User: A methionine sits between an arginine and a proline in a loop of my target, a DUF1844 domain-containing protein from Myxococcota. What does a binder need to suit this loop and the helices nearby?

The target sequence is: MSDRDRPETPPTSDPPRKASESSSAPDAEPDAEPDAVDTDNLALGPLDFSTFILSLGSSAMVNLGRMPAPGSTAPSVDLPAAKQIIDILGILEEKTRGNLDDSEEKLIKSLLYDLRVQYVDAQQR

The starting design, a 92-residue helical minibinder, is: SRLRRVIEVWAEIFKALAKYEDLEDFADWLERKAEENADDEELRDYIRRAIRGVRRVARNPRLSRSAKRARVRRILEFLYLLFVFLLAMRSR

Expert: That methionine, M67, offers a flexible, nonpolar side chain to pack against, though the starting design has no reliably predicted position on the target. Every structure and verdict here comes from computation, with no affinity measured. Each design is compared with the template, meaning the best design so far.

User: What does Y80S do, in the binder's fourth helix?

Expert: It is expected to give a weaker binder. Serine keeps a hydroxyl but gives up the aromatic ring and its packing surface. Neither version docks convincingly, so I cannot point to a lost contact.

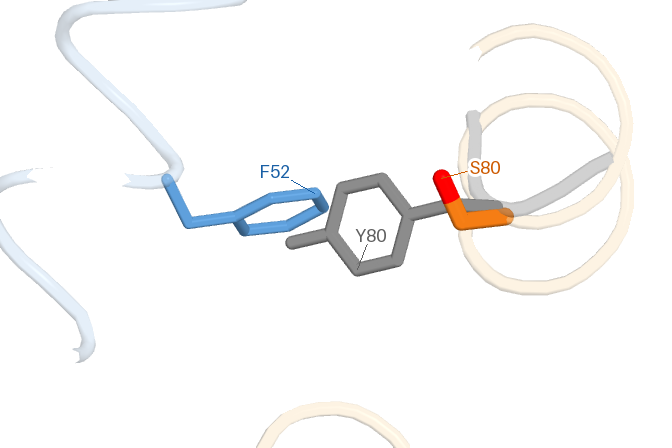
Y80S near target F52, with the old binder overlaid on the new pose; in the close-ups, the old side chain is gray, the new one orange and target residues blue. Only one of the repeated predictions is pictured each time, with dashes for its possible hydrogen bonds; a bond that most other predictions lack is treated as absent in the text.

User: What about I75L/L81M/L82G, all in that helix?

Expert: This design is also expected to bind more weakly. Two substitutions stay hydrophobic, while glycine removes a side chain and tends to destabilize helices. With the placement still uncertain, none can be singled out.

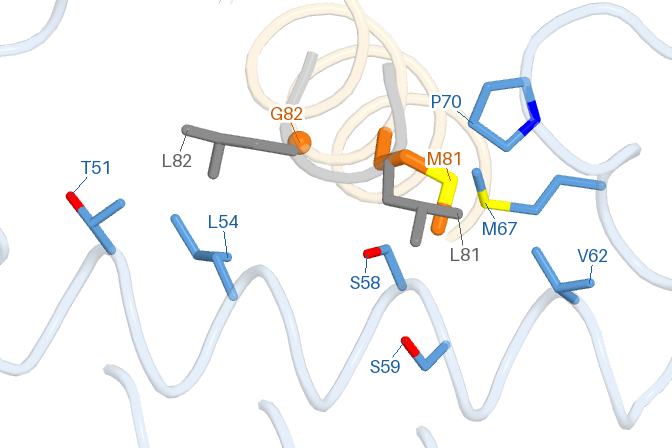
L81M and L82G with target T51, L54, S58, S59, V62, M67 and P70.

User: And F14Y, in the first helix?

Expert: The prediction is a weaker binder. Tyrosine adds only a hydroxyl, which can be costly if buried without a partner, but there is no dependable pose in which to check that.

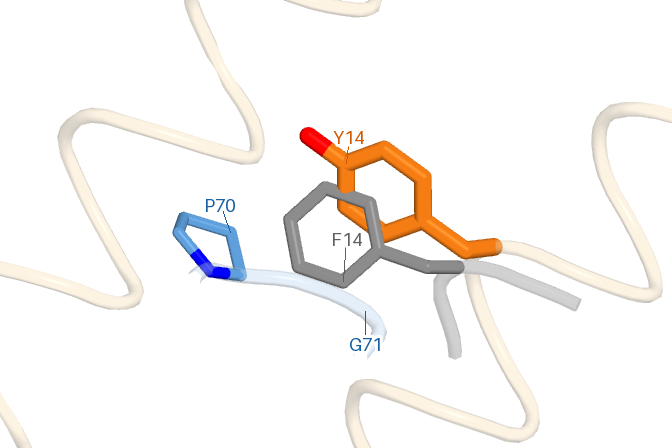
F14Y beside target P70 and G71.

User: How does F85E fare, in the fourth helix?

Expert: It is expected to weaken binding. A nonpolar ring becomes a negative charge, which might suit its surroundings poorly, although the model cannot place either version with confidence.

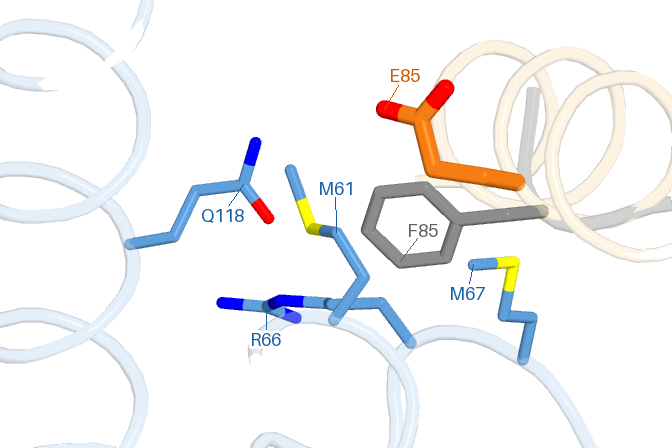
F85E with target M61, R66, M67 and Q118, the old binder overlaid on the new pose.

User: Suppose the binder takes A11F/F14I/R62H.

Expert: A weaker binder is expected. The first helix gains a ring at one position and loses one at another, while a loop arginine becomes a mostly neutral histidine. The docking remains unresolved, and so does the cause.

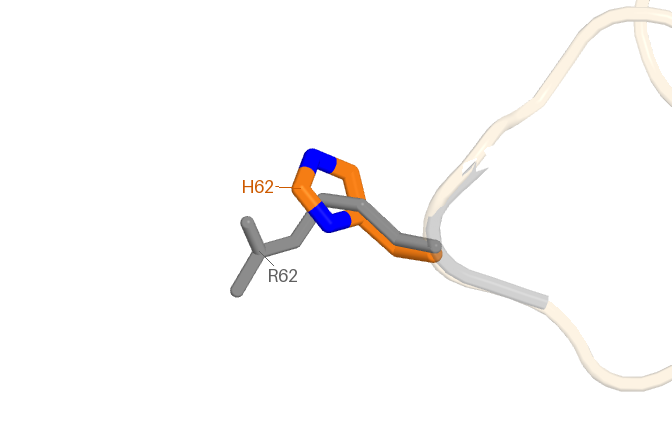
R62H, with the old binder overlaid on the new pose and no target residue near enough to draw.

User: What happens with A18E/L43F/L82N?

Expert: Predicted binding falls below the template's. The design adds a charge to the first helix, bulk to the third and a short polar side chain to the fourth. No trustworthy contacts show which of these matters.

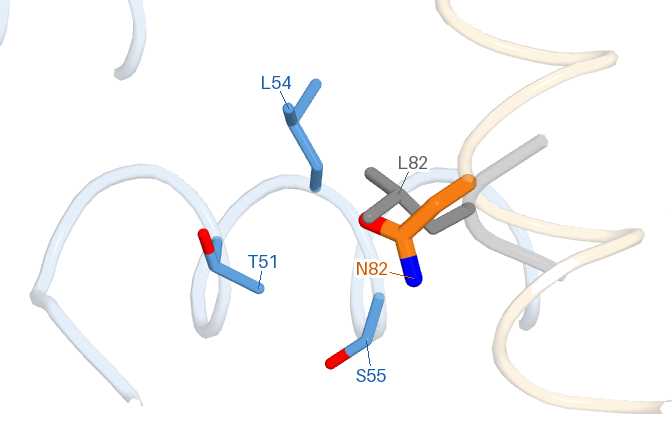
L82N with target T51, L54 and S55.

User: What does L81V do?

Expert: It is expected to make a weaker binder. Valine is shorter than leucine and less comfortable in a helix. Either could contribute, but the pose is too uncertain to tell.

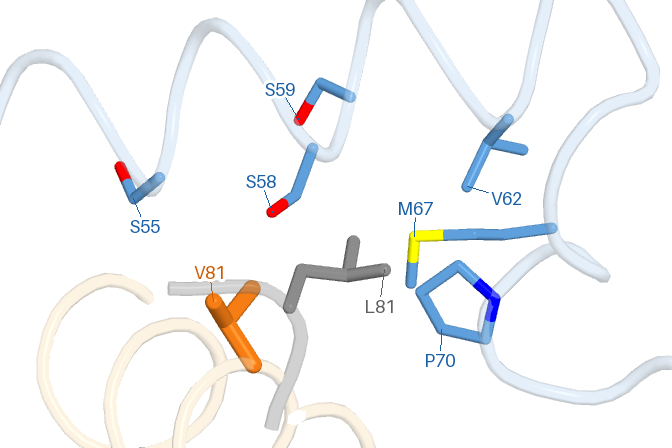
L81V among target S55, S58, S59, V62, M67 and P70.

User: And L81F/F85Y/L86G?

Expert: This design is expected to bind about as well as the template. The binder's fourth helix gains a ring and a hydroxyl and loses a leucine side chain, yet still finds no definite place on the target. The substitutions are not kept.

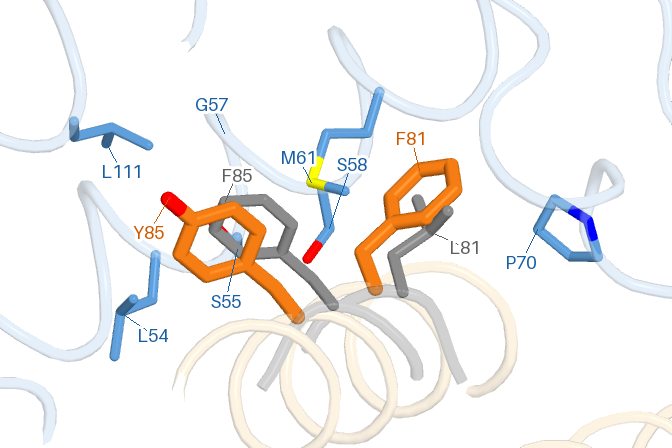
F85Y and L81F with target L54, S55, G57, S58, M61, P70 and L111.

User: What about L81F alone?

Expert: On its own, it is expected to give a weaker binder. That suggests F85Y and L86G, singly or together, offset it in the previous design, though no reliable pose shows how. Leucine at binder position 81 outperforms both the smaller valine and the larger phenylalanine in these predictions.

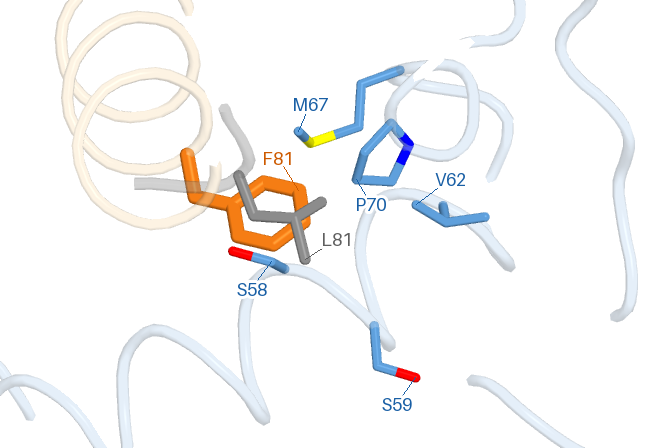
L81F with target S58, S59, V62, M67 and P70.

User: How does A88L fare, near the end of the fourth helix?

Expert: It is expected to be a stronger binder, and it becomes the template. The alanine version has no settled pose, whereas the binder's L88 now rests against target M67. Leucine reaches farther than alanine and suits methionine's nonpolar surface, so this contact plausibly helps locate the helix.

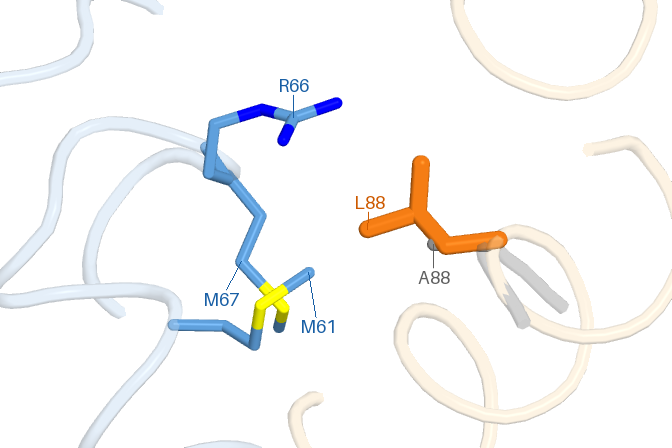
A88L with target M61, R66 and M67.

User: On that template, what does R56K/R71K/F78A do?

Expert: The expectation is a stronger binder, so all three substitutions carry forward alongside A88L. In the binder's third helix, R56 hydrogen-bonds to the backbone of target D40, whereas K56 lies against target L42. In the fourth, R71 packs against and hydrogen-bonds to target N41, while K71 only grazes target T39. The binder's F78 covers target L44, T51 and S55, but A78 just brushes L44.

The pose moves, and binder L79 loses its contact with target L44. These mostly reduced contacts do not explain the gain. Smaller side chains may let the binder settle differently, but no substitution can take the credit alone.

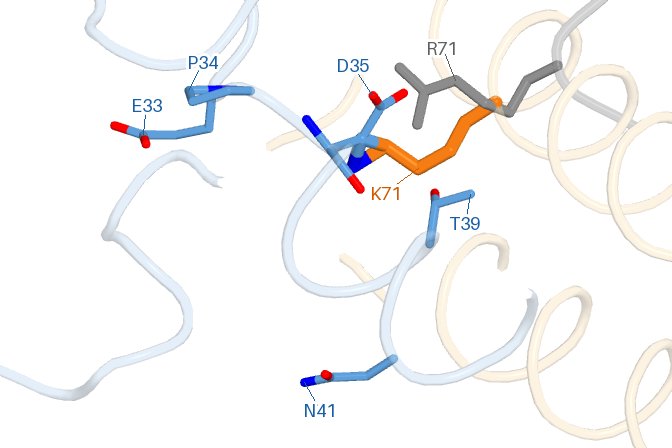
R71K with target E33, P34, D35, T39 and N41.

User: What about G53F/R62S/L82Y?

Expert: That design is expected to be a weaker binder, so the template stays. In the binder's third helix, G53 skims target L42, and F53 instead skims target D40 and N41. The binder's loop residue R62 has a marginal contact with target E33, while S62 has no consistent partner. Binder L82 sits against target L44, and Y82 extends this to T51 and L54.

The binder shifts, and its L88 picks up target M61. The added packing does not account for the decline, and with three substitutions together, the tyrosine cannot be blamed specifically.

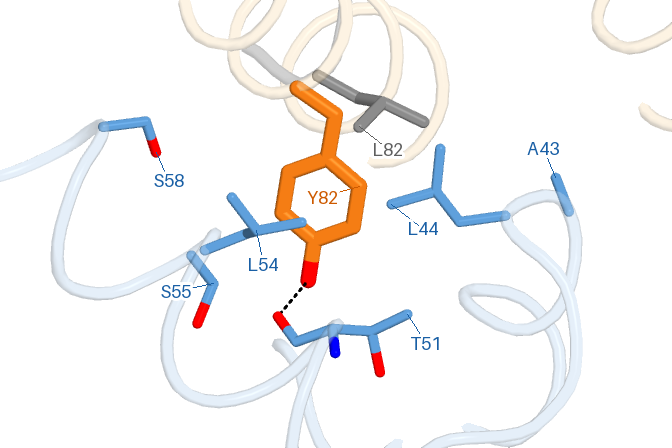
L82Y with target A43, L44, T51, L54, S55 and S58.

User: What if K71R restores the original arginine?

Expert: Expected binding is essentially unchanged, and the template keeps lysine. Where the binder's K71 only grazes target T39, R71 packs against it and forms a hydrogen bond, with a shift in pose. That bond brings no clear benefit, perhaps because water competes for it. The result also suggests that R71K is not the main source of the earlier gain.

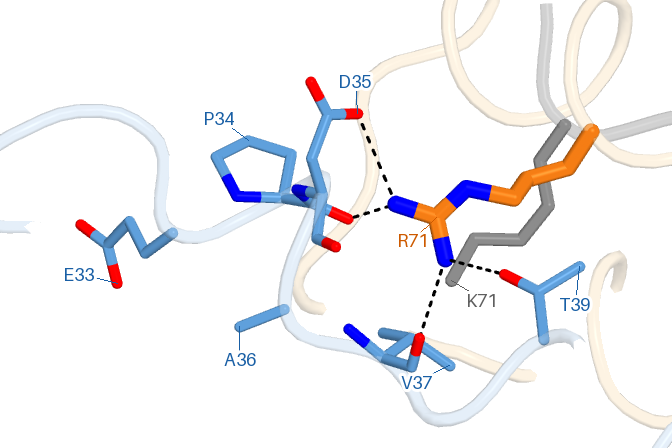
K71R with target E33, P34, D35, A36, V37 and T39.

User: And K56D, which reverses a charge?

Expert: The design is expected to be neither a stronger nor a weaker binder, and it is not adopted. The binder's K56 lies along target L42, which the shorter aspartate hardly reaches. As the pose adjusts, binder L79 regains target L44, possibly compensating. A positive charge does not seem essential here.

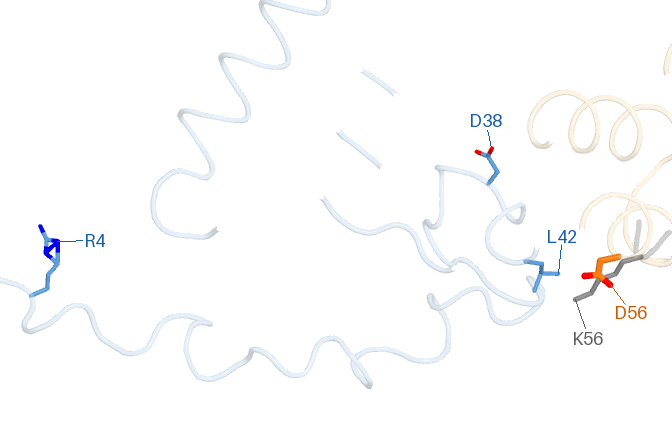
K56D with target R4, D38 and L42.

User: What does L82I do?

Expert: It leaves predicted binding about level, so leucine stays. The pose changes, but either side chain at binder position 82 rests on target L44. Moving the branch point appears to offer the target nothing new.

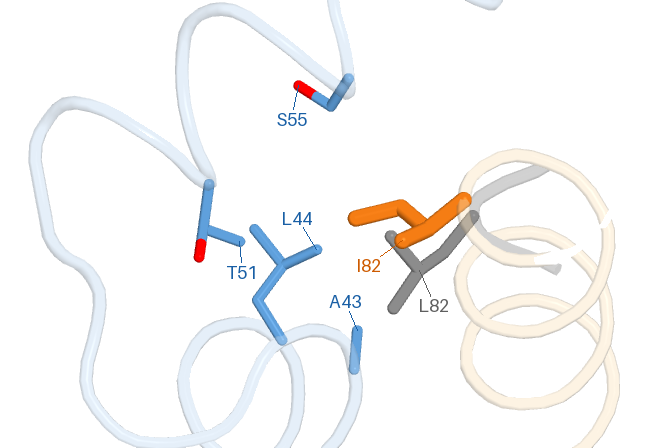
L82I with target A43, L44, T51 and S55.

User: And L82R?

Expert: This is expected to be a much stronger binder, and it becomes the template. The binder's L82 packs against target L44. In a shifted pose, R82 keeps that contact, reaches target L54, and hydrogen-bonds to target S55 and the backbone of target T51.

The likely reason is that arginine suits a mixed surface: its long carbon stem lies against the leucines while its tip donates hydrogen bonds. Isoleucine cannot form those bonds, and tyrosine, in its combined design, reaches the same region without making them. Glycine and asparagine lack the reach, although they too appear only with other substitutions.

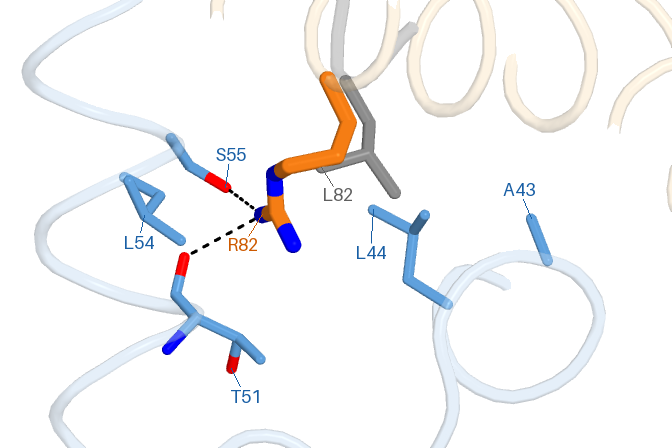
L82R with target A43, L44, T51, L54 and S55.

User: Which design is best overall?

Expert: The one carrying R56K/R71K/F78A/L82R/A88L. It is expected to be a far stronger binder than the start, and its interface is predicted with confidence.

Its sequence is: SRLRRVIEVWAEIFKALAKYEDLEDFADWLERKAEENADDEELRDYIRRAIRGVRKVARNPRLSRSAKRAKVRRILEALYLRFVFLLLMRSR

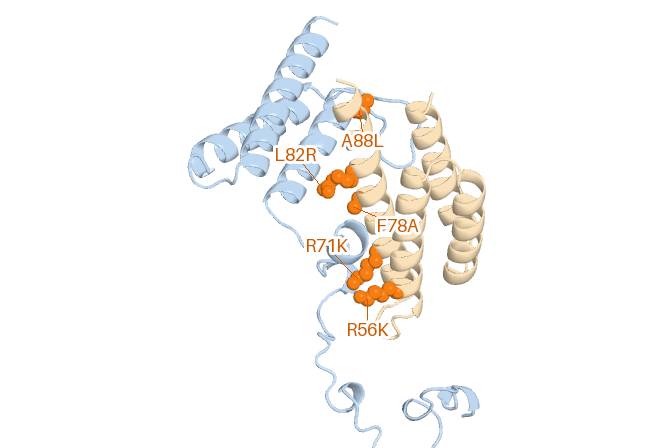
The final complex, with the target pale blue, the binder pale orange and side chains that differ from the start as orange spheres.

User: So what does this target want from a binder?

Expert: The predictions favor a helix that spans the target's helical surface and the M67 loop. The clearest preferences are arginine at binder position 82, combining packing on target L44 and L54 with hydrogen bonds to T51 and S55, and leucine at binder position 88, against target M67.

Around these, they favor keeping the original hydrophobic and aromatic residues. Binder F85 fits against target L54, G57, S58, M61 and L111, binder L81 meets target S58 and P70, and binder V84 adds to the cover on target M67. Binder Y80 lies along target P68, A69 and P70 and hydrogen-bonds to the P68 backbone. From the first helix, binder I7 contacts target P68 and T73, and binder F14 contacts target P70 and G71. Binder E77 also rests on target P70.

Toward the other end, binder A78 and L79 meet target L44 and A43, respectively. Binder K56, on target L42, and binder K71, on target D35 and T39, look more tolerant of substitution.

The substitutions to avoid are Y80S, F85E, F14Y, and L81V or L81F alone. The final contacts make those losses plausible, but each is assessed only on the poorly placed starting design. Binder R92 also sits close to the like-charged target R66, a possible repulsion that no design tests. Overall, the predictions favor nonpolar side chains against the methionine and prolines, and a long hydrogen-bond donor where the target's leucines border polar groups.